Nanobody mutations against a bacterial cytoplasmic protein

Target, a bacterial cytoplasmic protein: MSEAEGKEKLQMSMDPNNLYREDIFTDFKVGRIRQLTPVRVDGGPDKNRKLVFIGETQVRISTNDIIPVQCDIDARNLMEAIEKFPEAVHLQMDRMVKEAQELKRQSESRIIVPGK

Starting nanobody: QVQLVESGGGLVQPGGSLRLSCAASGSVFIFSTMGWYRQAPGKQRELVAHISPGGSTKYADSVKGRFTISRDNAKNTVYLQMNSLKPEDTAVYYCNEKVEFGFGDPSYDSTEDNSWGQGTQVTVSS

Co-folded model of the target and the binder:
């Protein structure tokens, strides 16, 4: 018992107030839509939170190189999510490019003065 | 749709050079395979060259060693350097922007967004 002192807890604790049941829909062509249905810790429906839709696709750069694209879709149901999928993907691609350009610019211009 | 704007065409003598440019609007350029195609009167449109997002190139046999495709991702622009021009290179040259979507396994088909420019005339006259 003396060598089995309390272990430091891992930071990977799942939040019981943020649980979802996930359904994955695909047409085997453009990608996938993940429908996240909010649930309580007992698995029953959580009527206080809204459905979440996440779109996923991949852009082929070369035969063996792909870039994943994941985007939120502002939709109330699956049909609306399907309808909005192309726009949501393009908006996320725009964001990915802008974020990459900004990170590169910040990294190149940052100056660090050591020993202060 | 005026998303791709070609420039740099014109009249040139055999053996001369031209540099075509294609400026793309929007952010999808960096994900796109960019290409140059050409169409002479009475002929089908044919691939001249294309360049992948990663910079890999492919050329039609008829232009290898004479034409060079390149891209500048910061300017959303693709170029075609055409050297040692011949009368058979006379055509309207079109810029193409292609993005391939889907998953990279055999269970998935792919789909493409394709965009075409209005074309620029290249005339090589003896």
């Amino acid at each position: 018992m003396s060598e089995a002192e309390g272990k430091e807890k891992l930071q990977m604790s799942m939040d019981p107030n943020n649980l979802y049941r996930e359904d994955i829909f695909t047409d085997f062509k453009v990608g996938r839509i993940r429908q996240l249905t909010p649930v309580r810790v007992d698995g029953g429906p959580d009527k206080n939170r809204k459905l979440v839709f996440i779109g996923e696709t991949q852009v082929r750069i070369s035969t063996n190189d792909i870039i994943p694209v994941q985007c939120d879709i502002d939709a109330r149901n699956l049909m609306e999510a399907i309808e909005k999928f192309p726009e949501a993907v393009h908006l996320q691609m725009d964001r990915m490019v802008k974020e990459a350009q900004e990170l590169k610019r910040q990294s190149e211009s940052r100056i660090i003065v050591p020993g202060k | 749709q005026v998303q791709l704007v070609e420039s740099g065409g014109g009249l040139v003598q055999p053996g001369g050079s031209l540099r075509l440019s294609c400026a793309a609007s929007g952010s999808v350029f960096i994900f796109s395979t960019m290409g140059w195609y050409r169409q002479a009167p009475g002929k089908q449109r044919e691939l001249v060259a294309h360049i992948s997002p990663g910079g890999s190139t492919k050329y039609a046999d008829s232009v290898k060693g004479r034409f060079t495709i390149s891209r500048d991702n910061a300017k959303n622009t693709v170029y075609l350097q055409m050297n040692s021009l011949k009368p058979e290179d006379t055509a309207v040259y079109y810029c193409n922007e292609k993005v391939e979507f889907g998953f990279g396994d055999p269970s998935y088909d792919s789909t493409e967004d394709n965009s075409w420019g209005q074309g620029t005339q290249v005339t090589v006259s003896s």

The site comprised target strands around T26, R32, E56–S62 and I66–I67, the D27–G31 loop, and a helix spanning V89–V97. Initially, the nanobody's CDR1 lay against the helix, CDR2 touched I61, and CDR3 paired with the backbone at Q58 and R60 and extended to the loop. Numbering is sequential along each chain, not by antibody convention. All structures and effects on binding were computed, not measured.

F101Q ranked lower than the starting design. The CDR3 phenylalanine had rested on target T57, V59 and M93, whereas the mutant could not be placed reliably. A polar amide probably suited this largely hydrophobic patch poorly.

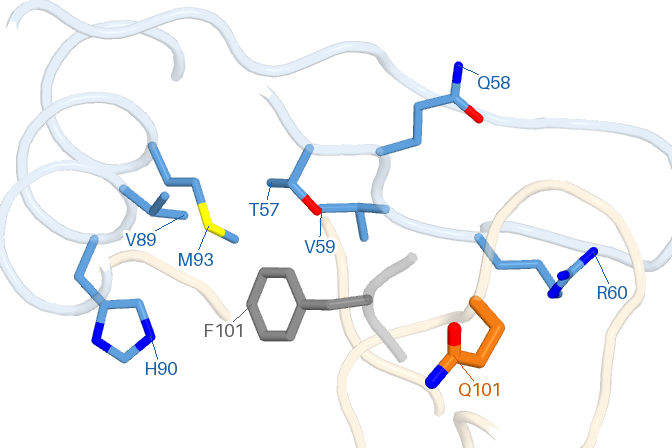
F101Q overlaid on the earlier pose near target T57, V59 and M93, with the old side chain gray, the new orange and target residues blue. Only one of the repeated predictions is pictured each time, with dashes for its possible hydrogen bonds; the text goes by what most predictions agree on, which may be fewer bonds.

P106W was predicted to strengthen binding and became the current lead. The CDR3 proline had no consistent contact, while tryptophan hydrogen-bonded to target Q58 and lay against Q58, R60 and I66. The added surface apparently outweighed a lost backbone bond between binder D109 and target F28.

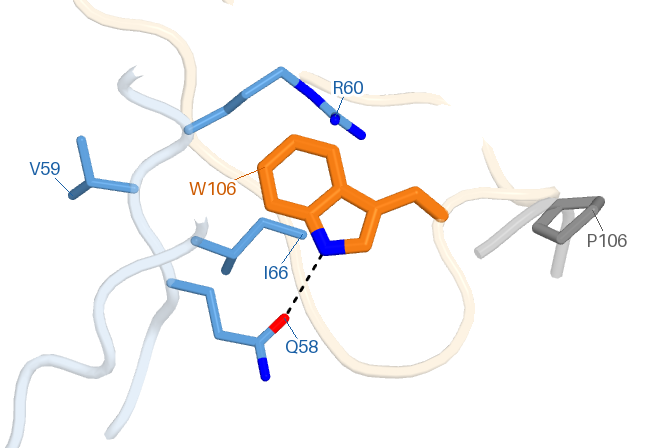
P106W beside target Q58, R60 and I66, with the old binder overlaid on the new pose.

G54T+Y108W ranked higher still and was carried forward. In CDR2, threonine reached target I61, which glycine had not. Position 108 moved from target F28 to Q58, V59, R60 and I66, while binder W106 left Q58 and R60 for F28. Neither mutation could be credited alone.

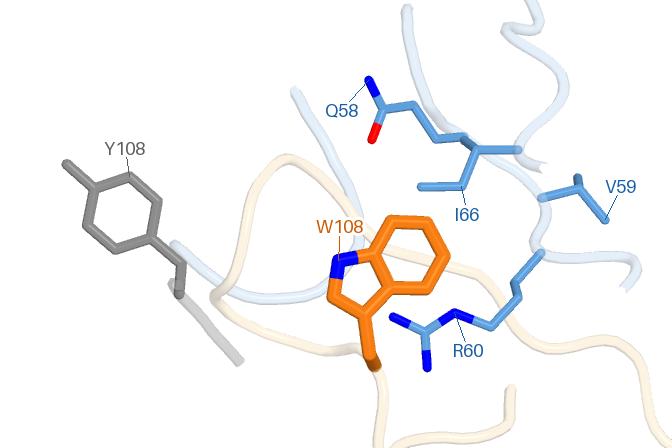
Y108W near target Q58, V59, R60 and I66, with the old binder overlaid on the new pose.

Predicted affinity was lower for T54W+E112L. Tryptophan met target I61 just as threonine had, and CDR3 position 112 had no stable contact as glutamate or leucine. The added hydrophobic bulk found no new partner, but the contacts did not explain the decline.

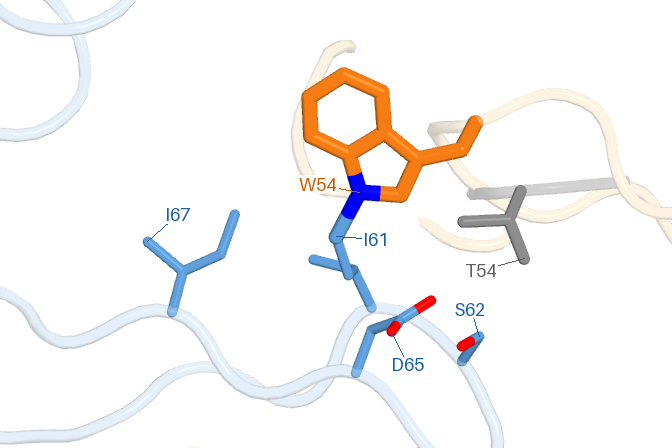
T54W beside target I61 and S62.

P53A+T54V was predicted to be neutral and was not kept. Both positions stayed on target I61, and alanine, which has the backbone NH that proline lacks, added a main-chain hydrogen bond to it. V54 also touched target S62, and binder F31 reached I61, with no evident net benefit.

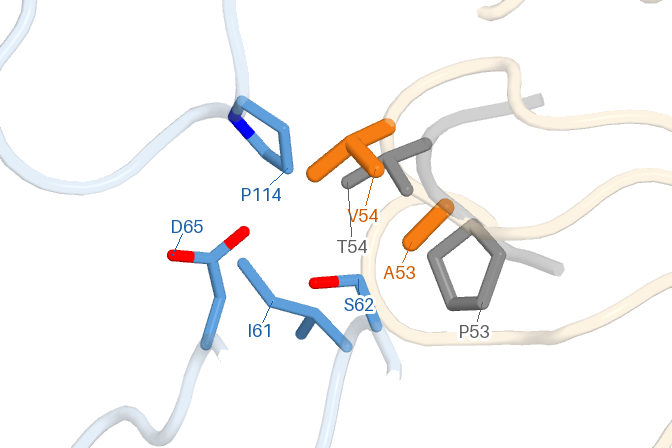
P53A+T54V near target I61 and S62.

F103W+D113E was predicted to improve binding and replaced the current lead. In CDR3, W103 covered the same target residues as phenylalanine: G31, R32 and E56–Q58. D113 had only grazed target H90, but the longer glutamate hydrogen-bonded to it. Binder W106 also returned from F28 to Q58 and R60, while W108 left Q58 and G102 lost a bond to target T57. The larger ring, the longer acid or both could have been responsible.

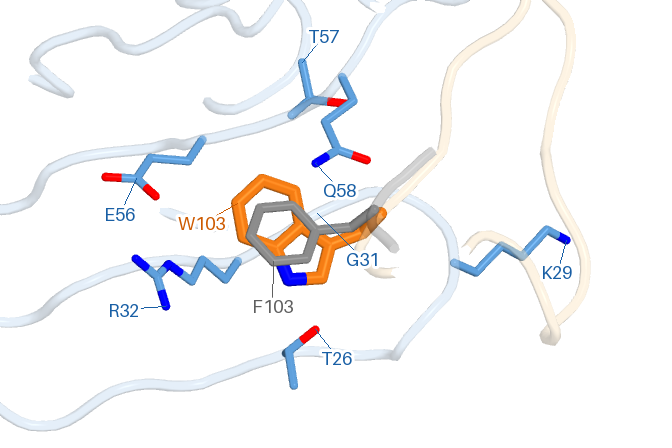
F103W among target G31, R32, E56, T57 and Q58.

E113P ranked lower. Proline could not maintain the hydrogen bond to target H90, and binder W106 again lost Q58 and R60, despite new contacts from binder F31, V99 and W108. This suggested that E113 was useful, although proline may also have distorted the loop.

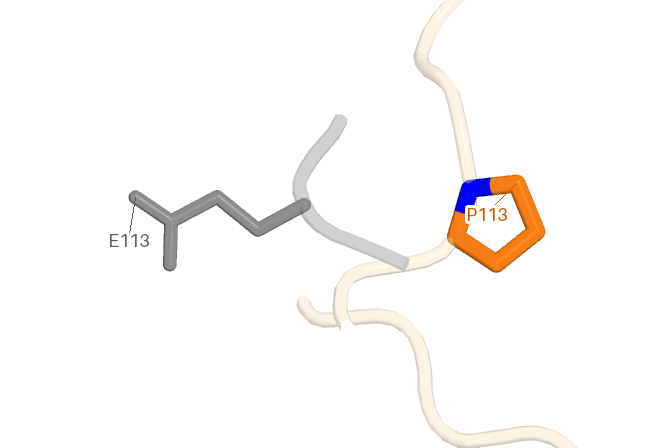
E113P, with the old binder overlaid on the new pose and no target residue close enough to draw.

G102S+G104E was predicted to weaken binding sharply. Both CDR3 glycines had hydrogen-bonded to target Q58 through their backbones, and the mutant had no dependable pose. Side chains may have crowded this close approach or disfavored the required backbone shape, though either mutation alone could have been the cause.

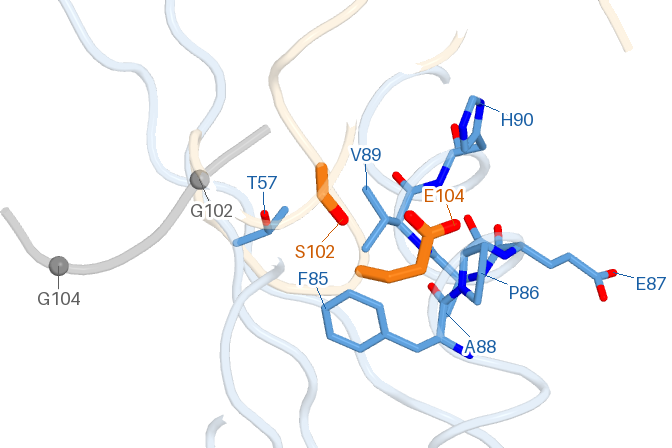
G102S+G104E overlaid on the earlier pose near target T57 and F85–H90.

I30F+W106D left predicted affinity about unchanged and was set aside. In CDR1, phenylalanine sat on target V97 as isoleucine had, while aspartate gave up the tryptophan's contacts with Q58, R60 and I66. Among other shifts, binder G104 lost its bond to Q58, W108 moved from F28 to Q58, and W103 gained a backbone bond to target K29. Compensation was possible, so W106 was not clearly indispensable.

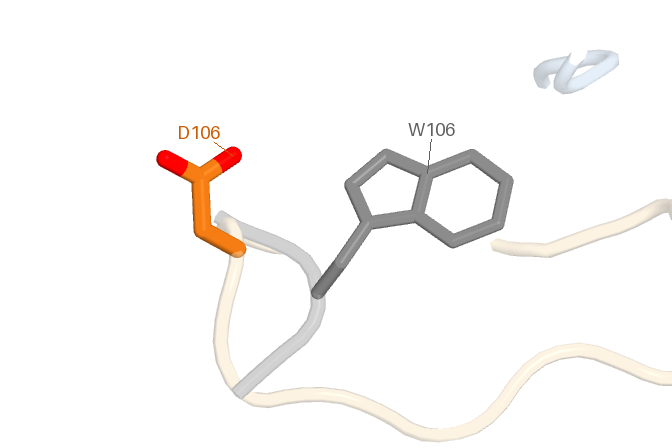
W106D, with the old binder overlaid on the new pose and no target residue close enough to draw.

V99I ranked level with the current lead, which was retained. The CDR3 valine had only brushed target V59 and M93. Isoleucine settled against M93, and binder W103 gained the backbone bond to K29, so an extra methylene seemed tolerated but unrewarded.

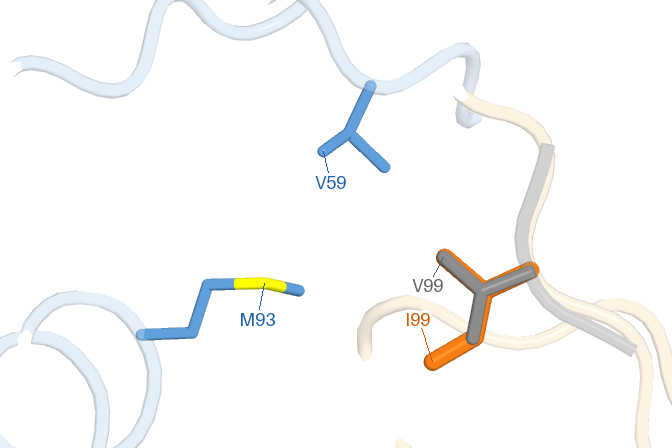
V99I beside target V59 and M93.

F31G+E100V was predicted to be strongly deleterious. F31, in CDR1, had spanned target V59, I67, M93 and V97, and E100, in CDR3, had held target R60 through backbone pairing, packing and a salt bridge. No reliable pose remained, plausibly because the hydrophobic anchor, the charge pairing or both were needed.

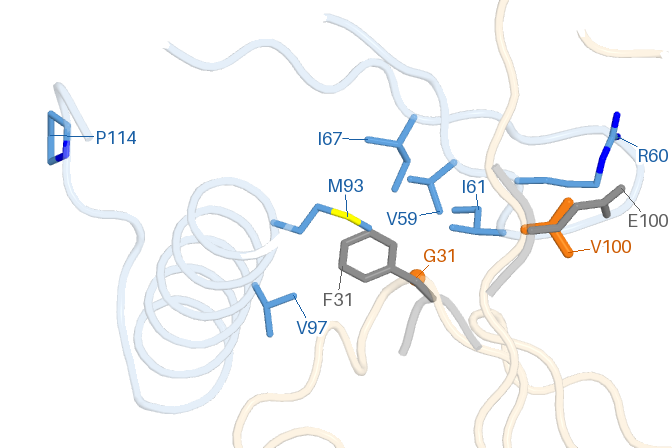
F31G+E100V near target V59, R60, I67, M93 and V97.

D109G was predicted to be beneficial and became the current lead. The CDR3 aspartate had leaned on target K29, which glycine scarcely touched. However, binder F31 gained target M96, and the backbones of G102 and W103 bonded to T57 and K29, respectively. Glycine's small size or flexibility may have let the loop seat better.

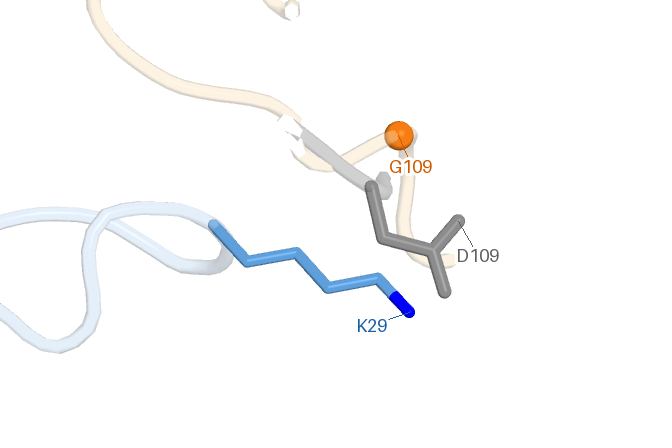
D109G beside target K29.

W106Y was predicted to impair binding. Tyrosine kept target R60 and hydrogen-bonded to the T63 backbone, but lost Q58 and I66. Binder G109 gained a backbone bond to F28, while W103 lost its bond to K29. The smaller ring may have fitted less well, although the neutral I30F+W106D mutant suggested that the effect depended on the surrounding sequence.

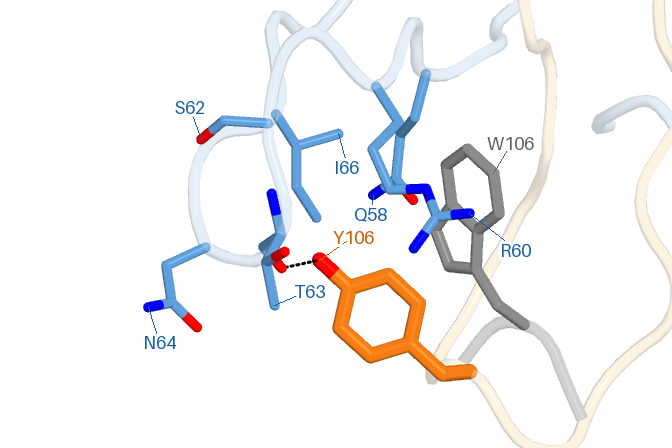
W106Y near target Q58, R60, T63 and I66.

V99F+S110D ranked far lower. Phenylalanine pressed against target V59 and M93, which valine had merely skimmed, and aspartate lost serine's faint contact with K29. The binder's E100–R60 salt bridge disappeared, as did the contacts of F31 with target M96 and F101 with T57. The ring may have displaced its neighbors, but S110D could also have contributed.

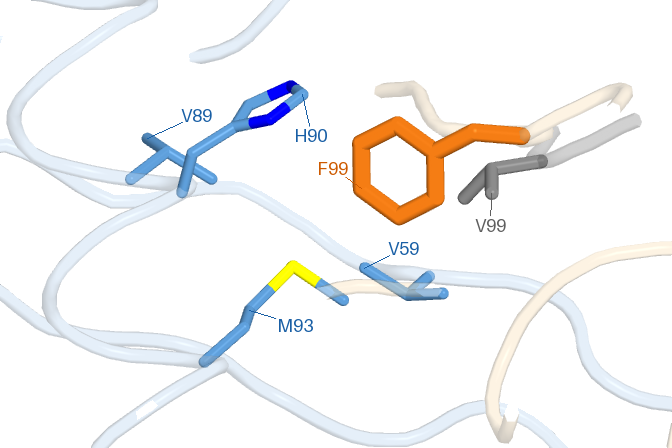
V99F near target V59, V89, H90 and M93.

Predicted affinity was much lower for G109W. Tryptophan lay on target F28 and K29, where glycine had made almost no contact, and binder W108 lost F28. Together with D109G, this suggested that bulk at 109 interfered with the loop's fit, even when it added contacts.

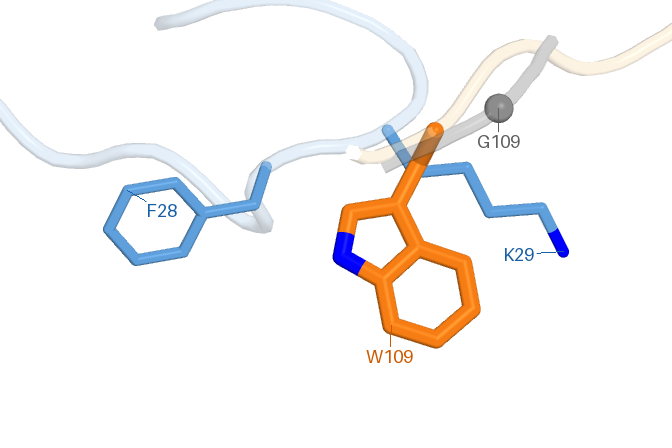
G109W beside target F28 and K29.

E100L+F101R was predicted to impair binding severely, and the mutant could not be positioned with confidence. Leucine removed the acid that paired with target R60, and arginine put a charge where phenylalanine had covered T57, V59, V89 and M93. The effects were not separable, but the result echoed F101Q.

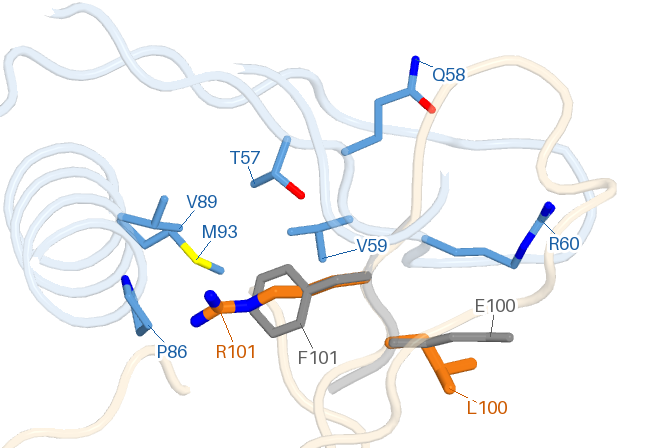
E100L+F101R near target T57, V59, R60, V89 and M93.

The best design carried G54T+F103W+P106W+Y108W+D109G+D113E. It ranked far higher than the start and had a confidently predicted interface, in which W108 lay on target F28 and K29.

Final nanobody: QVQLVESGGGLVQPGGSLRLSCAASGSVFIFSTMGWYRQAPGKQRELVAHISPTGSTKYADSVKGRFTISRDNAKNTVYLQMNSLKPEDTAVYYCNEKVEFGWGDWSWGSTEENSWGQGTQVTVSS

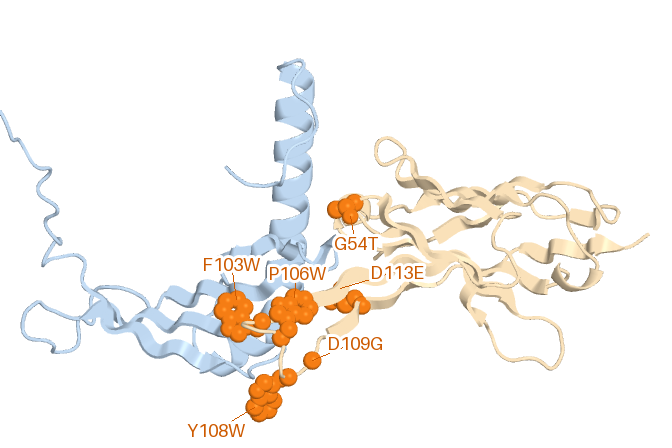
The final complex, with the target pale blue, the binder pale orange and side chains that differ from the start as orange spheres.

The predictions favored a binder that covered the hydrophobic surface between the target's strands and helix while pairing with the Q58–R60 backbone. Binder F101 and F31 served the patch around target V59 and M93, flanked by V28 and I30 on the helix. An acid at binder 100 matched target R60, and glycines at 102 and 104 allowed a close approach to Q58. Of these, only position 101 was tested alone.

Around that core, the predictions favored tryptophan at binder 106 against target Q58, R60 and I66, and glycine at 109. Tryptophans at 103 and 108, threonine at 54 against target I61, and glutamate at 113 reaching H90 had support mainly from paired mutations. The changes to avoid were polar or charged residues at 101, tyrosine at 106, bulk at 109 and proline at 113. Less certainly, the predictions also argued against large rings at 54 or 99 and against replacing F31, E100, G102 or G104.